# Substitutions in a minibinder against a PIN domain protein

The target is a PIN domain-containing protein from Comamonadaceae: MALIDLTLDTNVLLHCCNQIEIRHDSAVEFVTALLASLTNIAIDEGFDIDPAKNRSLIGSEYLSKLVPGTLPSSLISHLALTGRISIYKSSVNAQLAKKLNQLVTNKRDRTFVKVCSNSSGKVMVSHDFRDFSASKRKTLNNIFSIAILEADACTSQL

The starting design is a two-helix binder of 65 residues: QEEKREERRRLRREVTRKFGREYERISKAIRGSKDPEEKANSRKALRAVTEEFIKELEKLQKLLQ

Co-folded model of the target and the binder:
């Protein structure tokens, strides 16, 4: 059973480049499995691989934080160039937006949640355990019907 | 057991670094070109580099078990 798409938090990608990170190897394994799979990544509207043209908030995270010549930068470029990016809106209704503002203080993390909740896969992969603590992941599942997984847990679904 | 896992991780990291550098080199060529045919050929090269990368990783997994 393979995911159609997933929303990918930037910190998983950054862990691919940090060899002393405890989740480095699982992040690398996840990214290589994603490359080999048919699964898309979900990104918000306005995405363009060219930084000068990009209007996407998630796209801005990737394009500004990933180092050219690394595996995660190559992943994003490959998915963009081969048509493996699914585009979703980055907004939810006002009631849900209010609940999300109370649960997650970081604006960038809220954008990932909103895109994930609008996506077909409704799965986010993230190694953020402060804004996405175990209790918050459970609450976000109840409110938005999304699953927030570590990279190693998601790899088997590709 | 542990030695095989460490060797697999080491080799995997070497292969992923090679892939990242090669992919970036070709991607820069695409971004600098205005010729649609040159861009199309470069995209084929990127797919080929990615396919070779995946094959190398599969060989590592089977070889080192």
């Amino acid at each position: 059973m393979a995911l159609i798409d997933l929303t990918l938090d930037t910190n998983v990608l950054l862990h691919c480049c940090n060899q002393i990170e405890i989740r480095h190897d699982s992040a690398v394994e996840f990214v290589t499995a994603l490359l080999a799979s048919l699964t898309n990544i979900a990104i918000d509207e306005g995405f363009d691989i060219d930084p000068a043209k990009n209007r996407s908030l998630i796209g801005s995270e990737y394009l500004s934080k990933l180092v050219p010549g690394t595996l995660p930068s190559s992943l994003i470029s490959h998915l963009a160039l081969t048509g493996r990016i699914s585009i979703y809106k980055s907004s939810v209704n006002a009631q849900l937006a209010k609940k999300l503002n109370q649960l997650v203080t970081n604006k960038r993390d809220r954008t990932f949640v909103k895109v994930c909740s609008n996506s077909s896969g409704k799965v986010m992969v993230s190694h953020d355990f402060r804004d996405f603590s175990a209790s918050k992941r459970k609450t976000l599942n109840n409110i938005f019907s999304i699953a927030i997984l570590e990279a190693d847990a998601c790899t088997s679904q590709l | 057991q542990e030695e095989k896992r460490e060797e697999r991780r080491r080799l995997r990291r070497e292969v992923t670094r090679k892939f990242g550098r090669e992919y970036e080199r070709i991607s820069k060529a695409i971004r600098g070109s205005k010729d649609p045919e040159e861009k199309a050929n470069s995209r084929k090269a990127l797919r080929a580099v990615t396919e070779e990368f995946i094959k190398e990783l599969e060989k590592l997994q089977k070889l080192l078990q």

The target site includes a helical stretch carrying acidic Asp25 and Glu29 beside Val28, Thr32, Leu35 and Ala36. A neighbouring stretch presents Leu71, Ser74, His78 and Leu81, with loops at the margins.

All structures and outcomes here come from a computational model and have not been tested by experiment. Each mutant is made from, and compared with, the best so far, called the working design. Substitutions are always in the binder.

## Mutant 1

Problem: What does T16V, in helix 1, do?

Solution: It is predicted to stabilize the complex and becomes the working design. Like threonine, valine rests on the target's Leu71, but a methyl replaces the hydroxyl, probably suiting this nonpolar neighbour. Elsewhere, the binder's Arg43 and Leu46 reach target Leu81, while its Arg12 loses a salt bridge to Glu29.

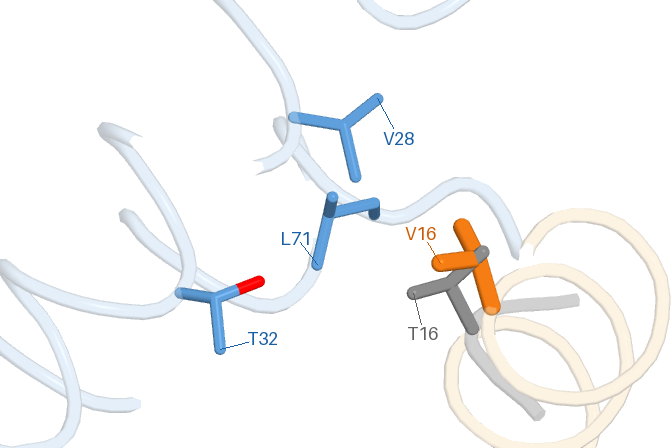
T16V near target Val28, Thr32 and Leu71, with the old side chain gray, the new one orange and target residues blue. Dashes in these pictures mark polar contacts in a single prediction; the text counts only contacts that most of the models share.

## Mutant 2

Problem: How does L57T, in helix 2, fare?

Solution: The modelled interaction gets weaker, so Leu57 stays. Leucine lies against the target's Thr32, whereas threonine meets Ala36 in a changed pose. The shorter, more polar side chain may be unable to hold the original arrangement.

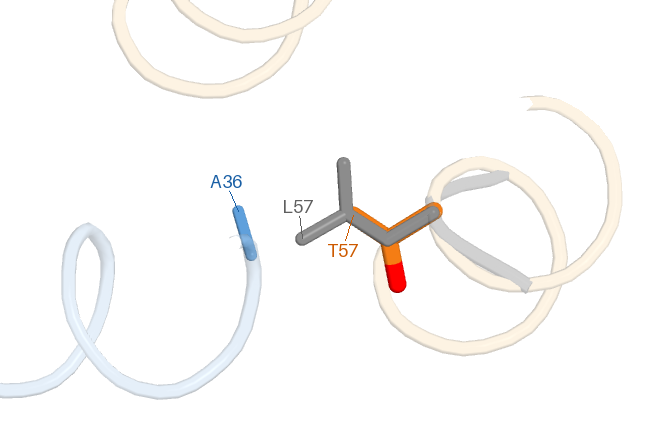
L57T near target Ala36, with the old binder laid onto the new pose.

## Mutant 3

Problem: What follows from R12Q and V16Y, both in helix 1?

Solution: The mutant scores far below the working design, and the model cannot place it reliably. Arg12 pairs with the target's Asp25 and touches Val28. Glutamine lacks its charge, and tyrosine may crowd the spot where Val16 meets target Leu71. Either could be responsible.

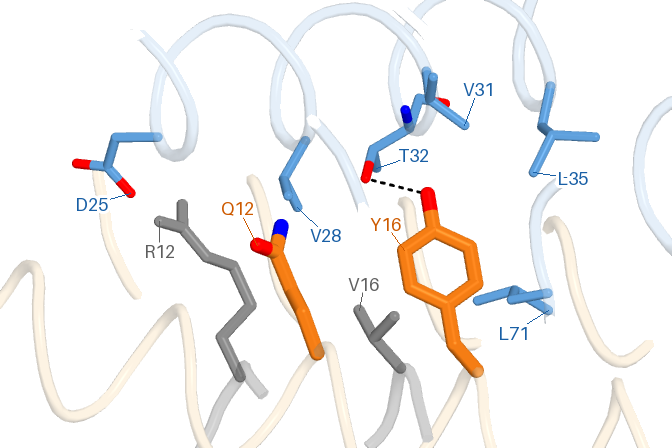
V16Y and R12Q near target Asp25, Val28 and Leu71.

## Mutant 4

Problem: What happens with F19D in helix 1 and L46I in helix 2?

Solution: Predicted binding is much weaker, with no dependable arrangement. Phe19 covers the target's Leu35, Leu71 and Ser74, where a charged aspartate would likely be costly to bury. Isoleucine also reshapes the side chain touching target Leu81, and the effects cannot be separated.

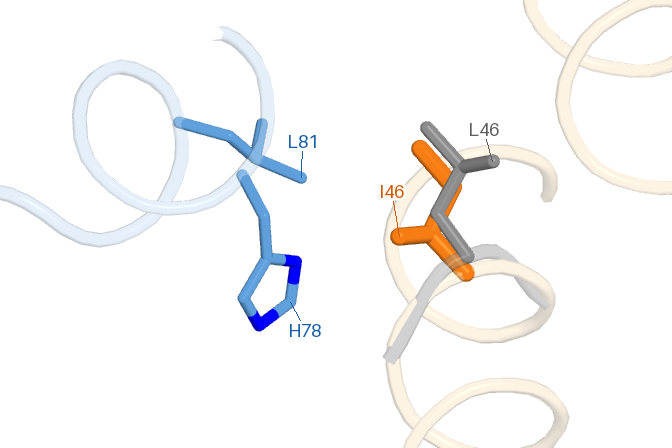
L46I near target His78 and Leu81, with the mutant laid onto the earlier pose.

## Mutant 5

Problem: What is the effect of R9K and R21K in helix 1?

Solution: They are predicted to destabilize the complex greatly, leaving its geometry uncertain. Arg9 forms a salt bridge with the target's Asp25, while Arg21 only grazes Gly69. Lysine keeps the charge, so arginine's reach and broad hydrogen-bonding tip may matter at position 9.

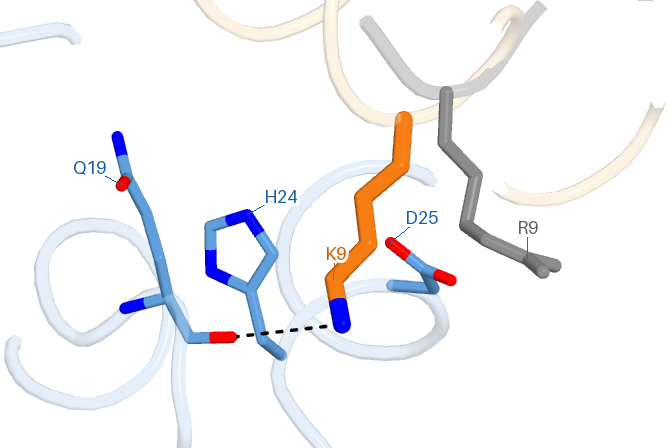
R9K near target Gln19, His24 and Asp25.

## Mutant 6

Problem: How do R12Q, in helix 1, and L46Y and R47K, in helix 2, fare?

Solution: This mutant scores far lower and has no reliable placement. Glutamine again removes a charge partner for the target's Asp25, and tyrosine adds bulk where Leu46 meets target Leu81. Arg47 has only marginal contacts to lose, making the other substitutions likelier suspects.

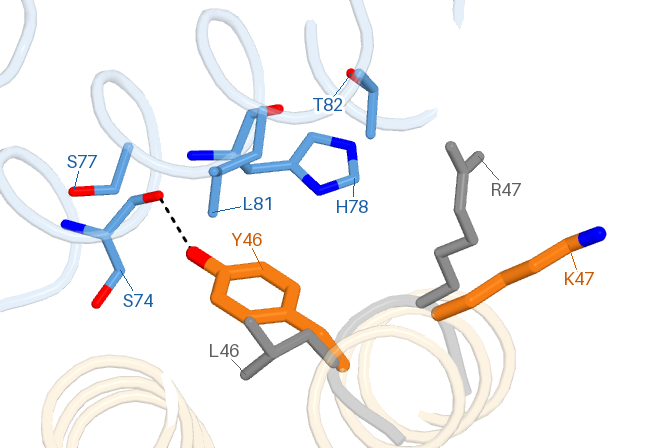
L46Y and R47K near target His78, Leu81 and Thr82.

## Mutant 7

Problem: What do R12H and V16Q do in helix 1?

Solution: The modelled interaction gets much weaker, and the binder's position becomes doubtful. Histidine, shorter and mostly neutral, is an unlikely replacement in the salt bridge to target Asp25. Glutamine brings a polar amide to the spot facing target Leu71. Both may contribute.

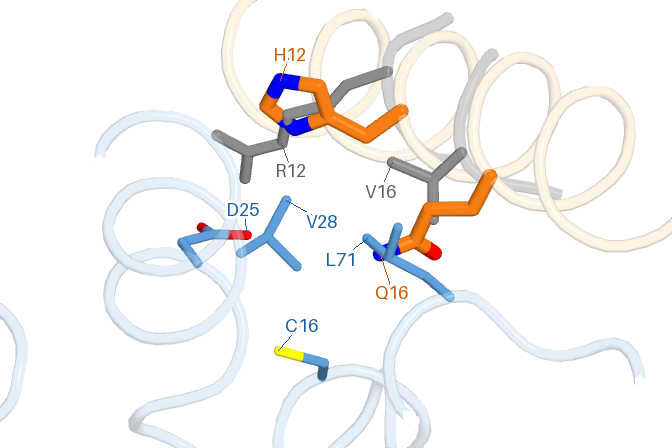
V16Q and R12H near target Asp25, Val28 and Leu71.

## Mutant 8

Problem: What does R43F, in helix 2, do?

Solution: It is predicted to destabilize the complex severely, and no trustworthy pose emerges. Arg43 lies against the target's Leu81. A rigid ring may fit poorly here, though that contact alone does not explain so large a loss.

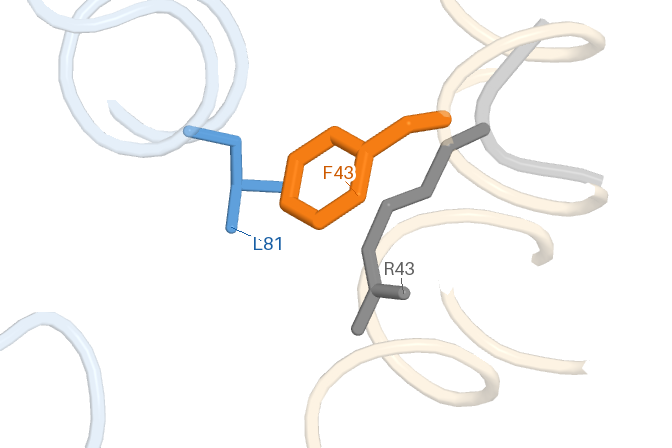
R43F beside target Leu81.

## Mutant 9

Problem: What results from K4M and R13H in helix 1, with T50V in helix 2?

Solution: The mutant is predicted to bind more tightly, and all three carry forward. His13 keeps arginine's contact with the target's Gln19 and adds a hydrogen bond. Val50, less polar than threonine, stays on target His78 but leaves Leu35. Position 4 makes no lasting contact either way. No single substitution can be credited.

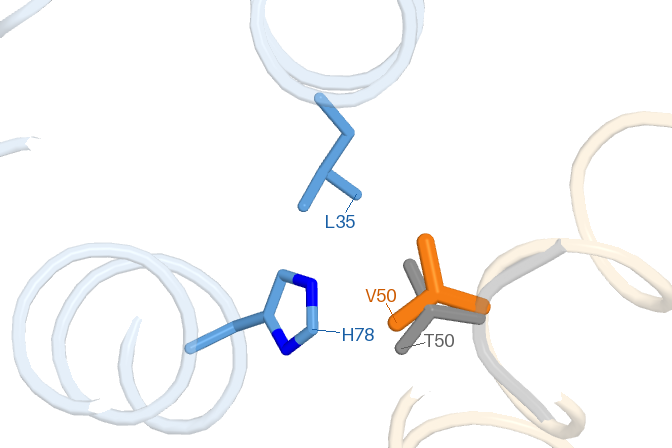
T50V near target Leu35 and His78.

## Mutant 10

Problem: How do R9Q in helix 1 and R47S in helix 2 compare?

Solution: They score below the working design and are dropped. Gln9 loses arginine's salt bridge to the target's Asp25. Ser47 gains a hydrogen bond to the backbone of target Gly69, but the binder's Phe19 loses touch with Leu35. The missing charge pair is a plausible cause.

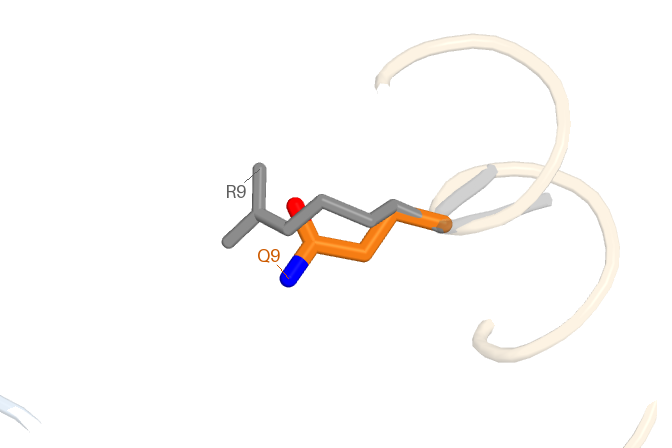
R9Q, with the old binder laid onto the new pose and no target residue close enough to draw.

## Mutant 11

Problem: What do E22L and I30Y, in helix 1, do?

Solution: The modelled interaction gets stronger, and both join the working design. Tyr30 reaches the target's Leu81, with which isoleucine has no steady contact, and binder Arg43 gains a hydrogen bond to that leucine's backbone. Position 22 stays off the target, so tyrosine is the likelier, though unproven, contributor.

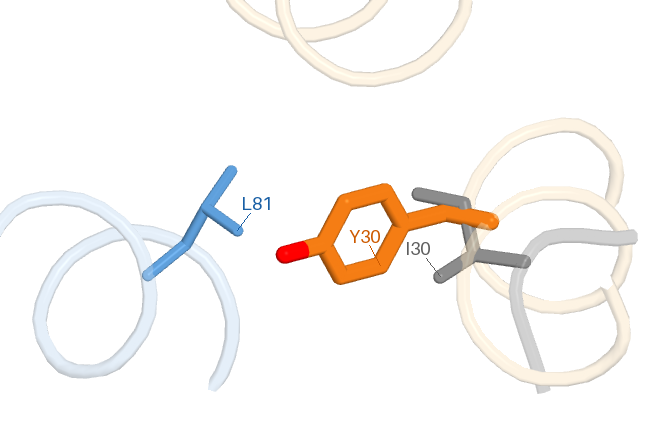
I30Y beside target Leu81.

## Mutant 12

Problem: What is the effect of G32A in helix 1?

Solution: Predicted binding is essentially unchanged, and the binder keeps Gly32. Alanine generally favors helices, but neither residue engages the target here.

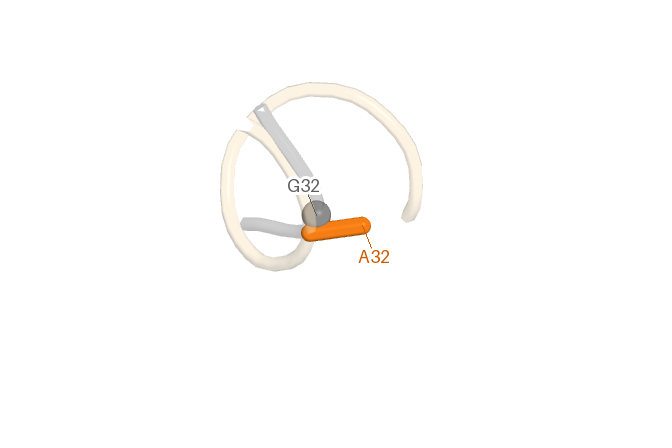
G32A, with no target residue close enough to draw.

## Mutant 13

Problem: How does S27F, in helix 1, fare?

Solution: It scores level with the working design and is not adopted. Unlike serine, phenylalanine reaches the target's Ile49 and Ser77. Binder Gly20 also gains a backbone hydrogen bond to target Ser74, and binder Arg31 a salt bridge to target Asp50. Why these additions bring no gain is unclear.

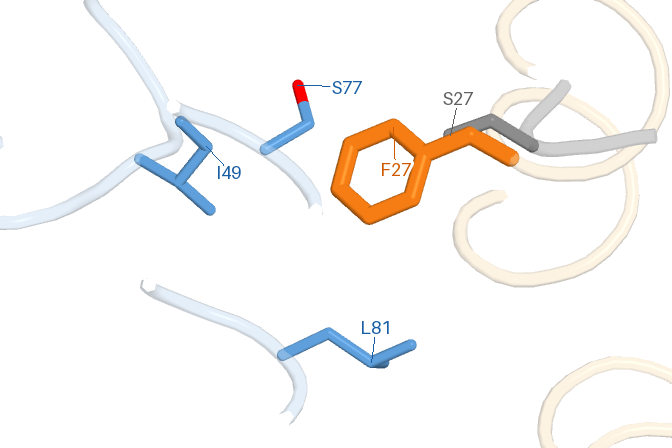
S27F near target Ile49, Ser77 and Leu81.

## Mutant 14

Problem: What follows from Y30L in helix 1 and R43I in helix 2?

Solution: The modelled interaction holds steady, so the working design stands. Leu30 still meets the target's Leu81. Ile43 only brushes it and loses arginine's hydrogen bond, while binder Arg47 settles against target Thr82, perhaps compensating. Neither Tyr30 nor Arg43 appears indispensable.

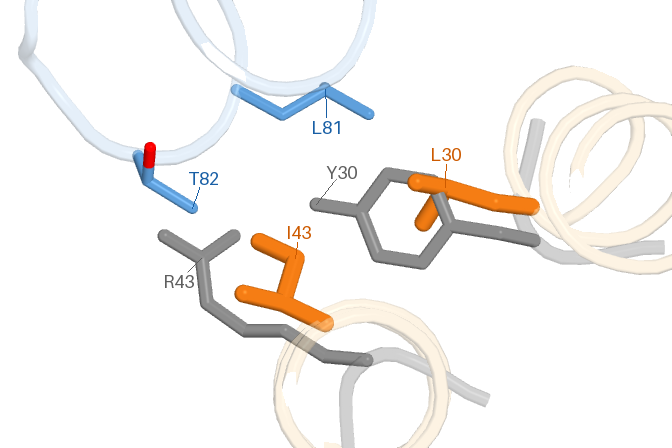
R43I and Y30L near target Leu81 and Thr82.

## Mutant 15

Problem: What happens with R9Y and R12F in helix 1, plus I54M in helix 2?

Solution: Predicted binding becomes far weaker, with no credible placement. Aromatic rings cannot reproduce the arginines' salt bridges to the target's Asp25, or Arg12's to Glu29. That is a likely cause, although methionine also replaces the isoleucine lying on target Leu35 and Ala36.

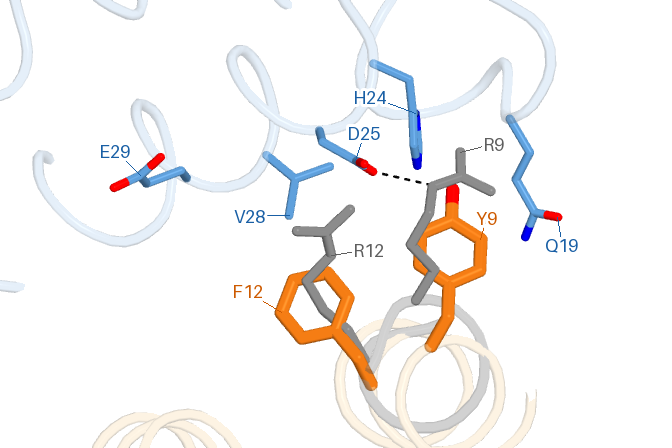
R9Y and R12F near target Asp25, Val28 and Glu29.

## Mutant 16

Problem: What do S27F in helix 1 and I54L in helix 2 do together?

Solution: They are predicted to stabilize the complex, and both are kept. Phe27 again reaches the target's Ile49 and Ser77, while Leu54 retains isoleucine's contacts with Leu35 and Ala36. Since S27F alone is neutral, I54L seems to make the difference, by itself or with Phe27. Leucine may fit better or better support the helix.

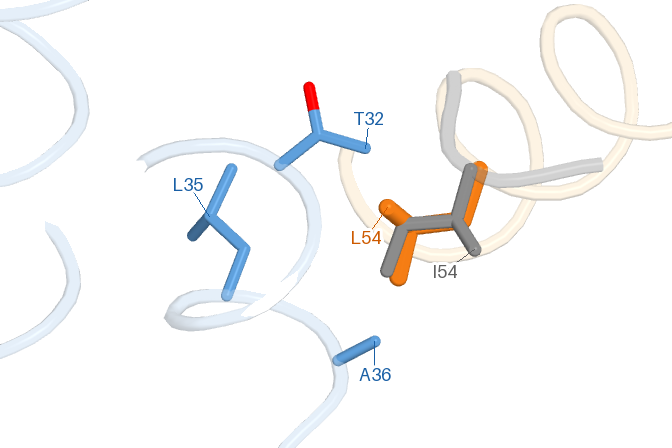
I54L near target Thr32, Leu35 and Ala36.

## Mutant 17

Problem: How do R21K, in helix 1, and L57M and L63A, in helix 2, fare?

Solution: They score about the same and are not retained. Lys21 preserves a backbone-to-backbone hydrogen bond with the target's Gly69, which needs no particular side chain. This points toward R9K as the trouble in mutant 5. Met57, long and nonpolar, covers target Thr32 as leucine does. Position 63 stays clear of the target.

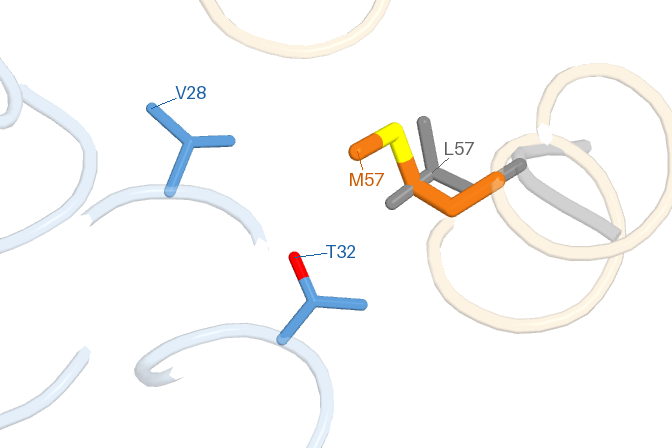
L57M near target Val28 and Thr32.

## What the target wants

The best design is mutant 16, which carries K4M, R13H, T16V, E22L, S27F, I30Y, T50V and I54L and scores far above the start: QEEMREERRRLRHEVVRKFGRLYERIFKAYRGSKDPEEKANSRKALRAVVEEFLKELEKLQKLLQ

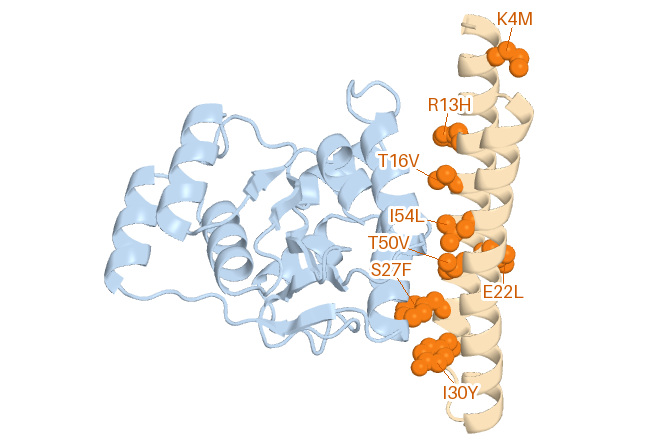
The final complex, with the target pale blue, the binder pale orange and side chains that differ from the start as orange spheres.

The predictions favor arginines at binder positions 9 and 12, facing the target's Asp25. Every mutant replacing either scores lower, though each also carries other changes.

They also favor a nonpolar centre, with Val16 on target Leu71, Phe19 and Phe53 on Leu35 and Leu71, and Leu54 on Leu35 and Ala36. Position 57 suits leucine or methionine against target Thr32.

Around this centre, the binder's Tyr23 and Val50 meet target His78, His13 hydrogen-bonds to Gln19, and Phe27 reaches Ile49. Tyrosine or leucine at 30 covers target Leu81, alongside the binder's Leu46 and Arg43.

The clearest things to avoid are threonine at 57 and phenylalanine at 43. Combined substitutions also caution against charge at 19 and large or polar side chains at 16. Extra contacts alone do not guarantee tighter predicted binding.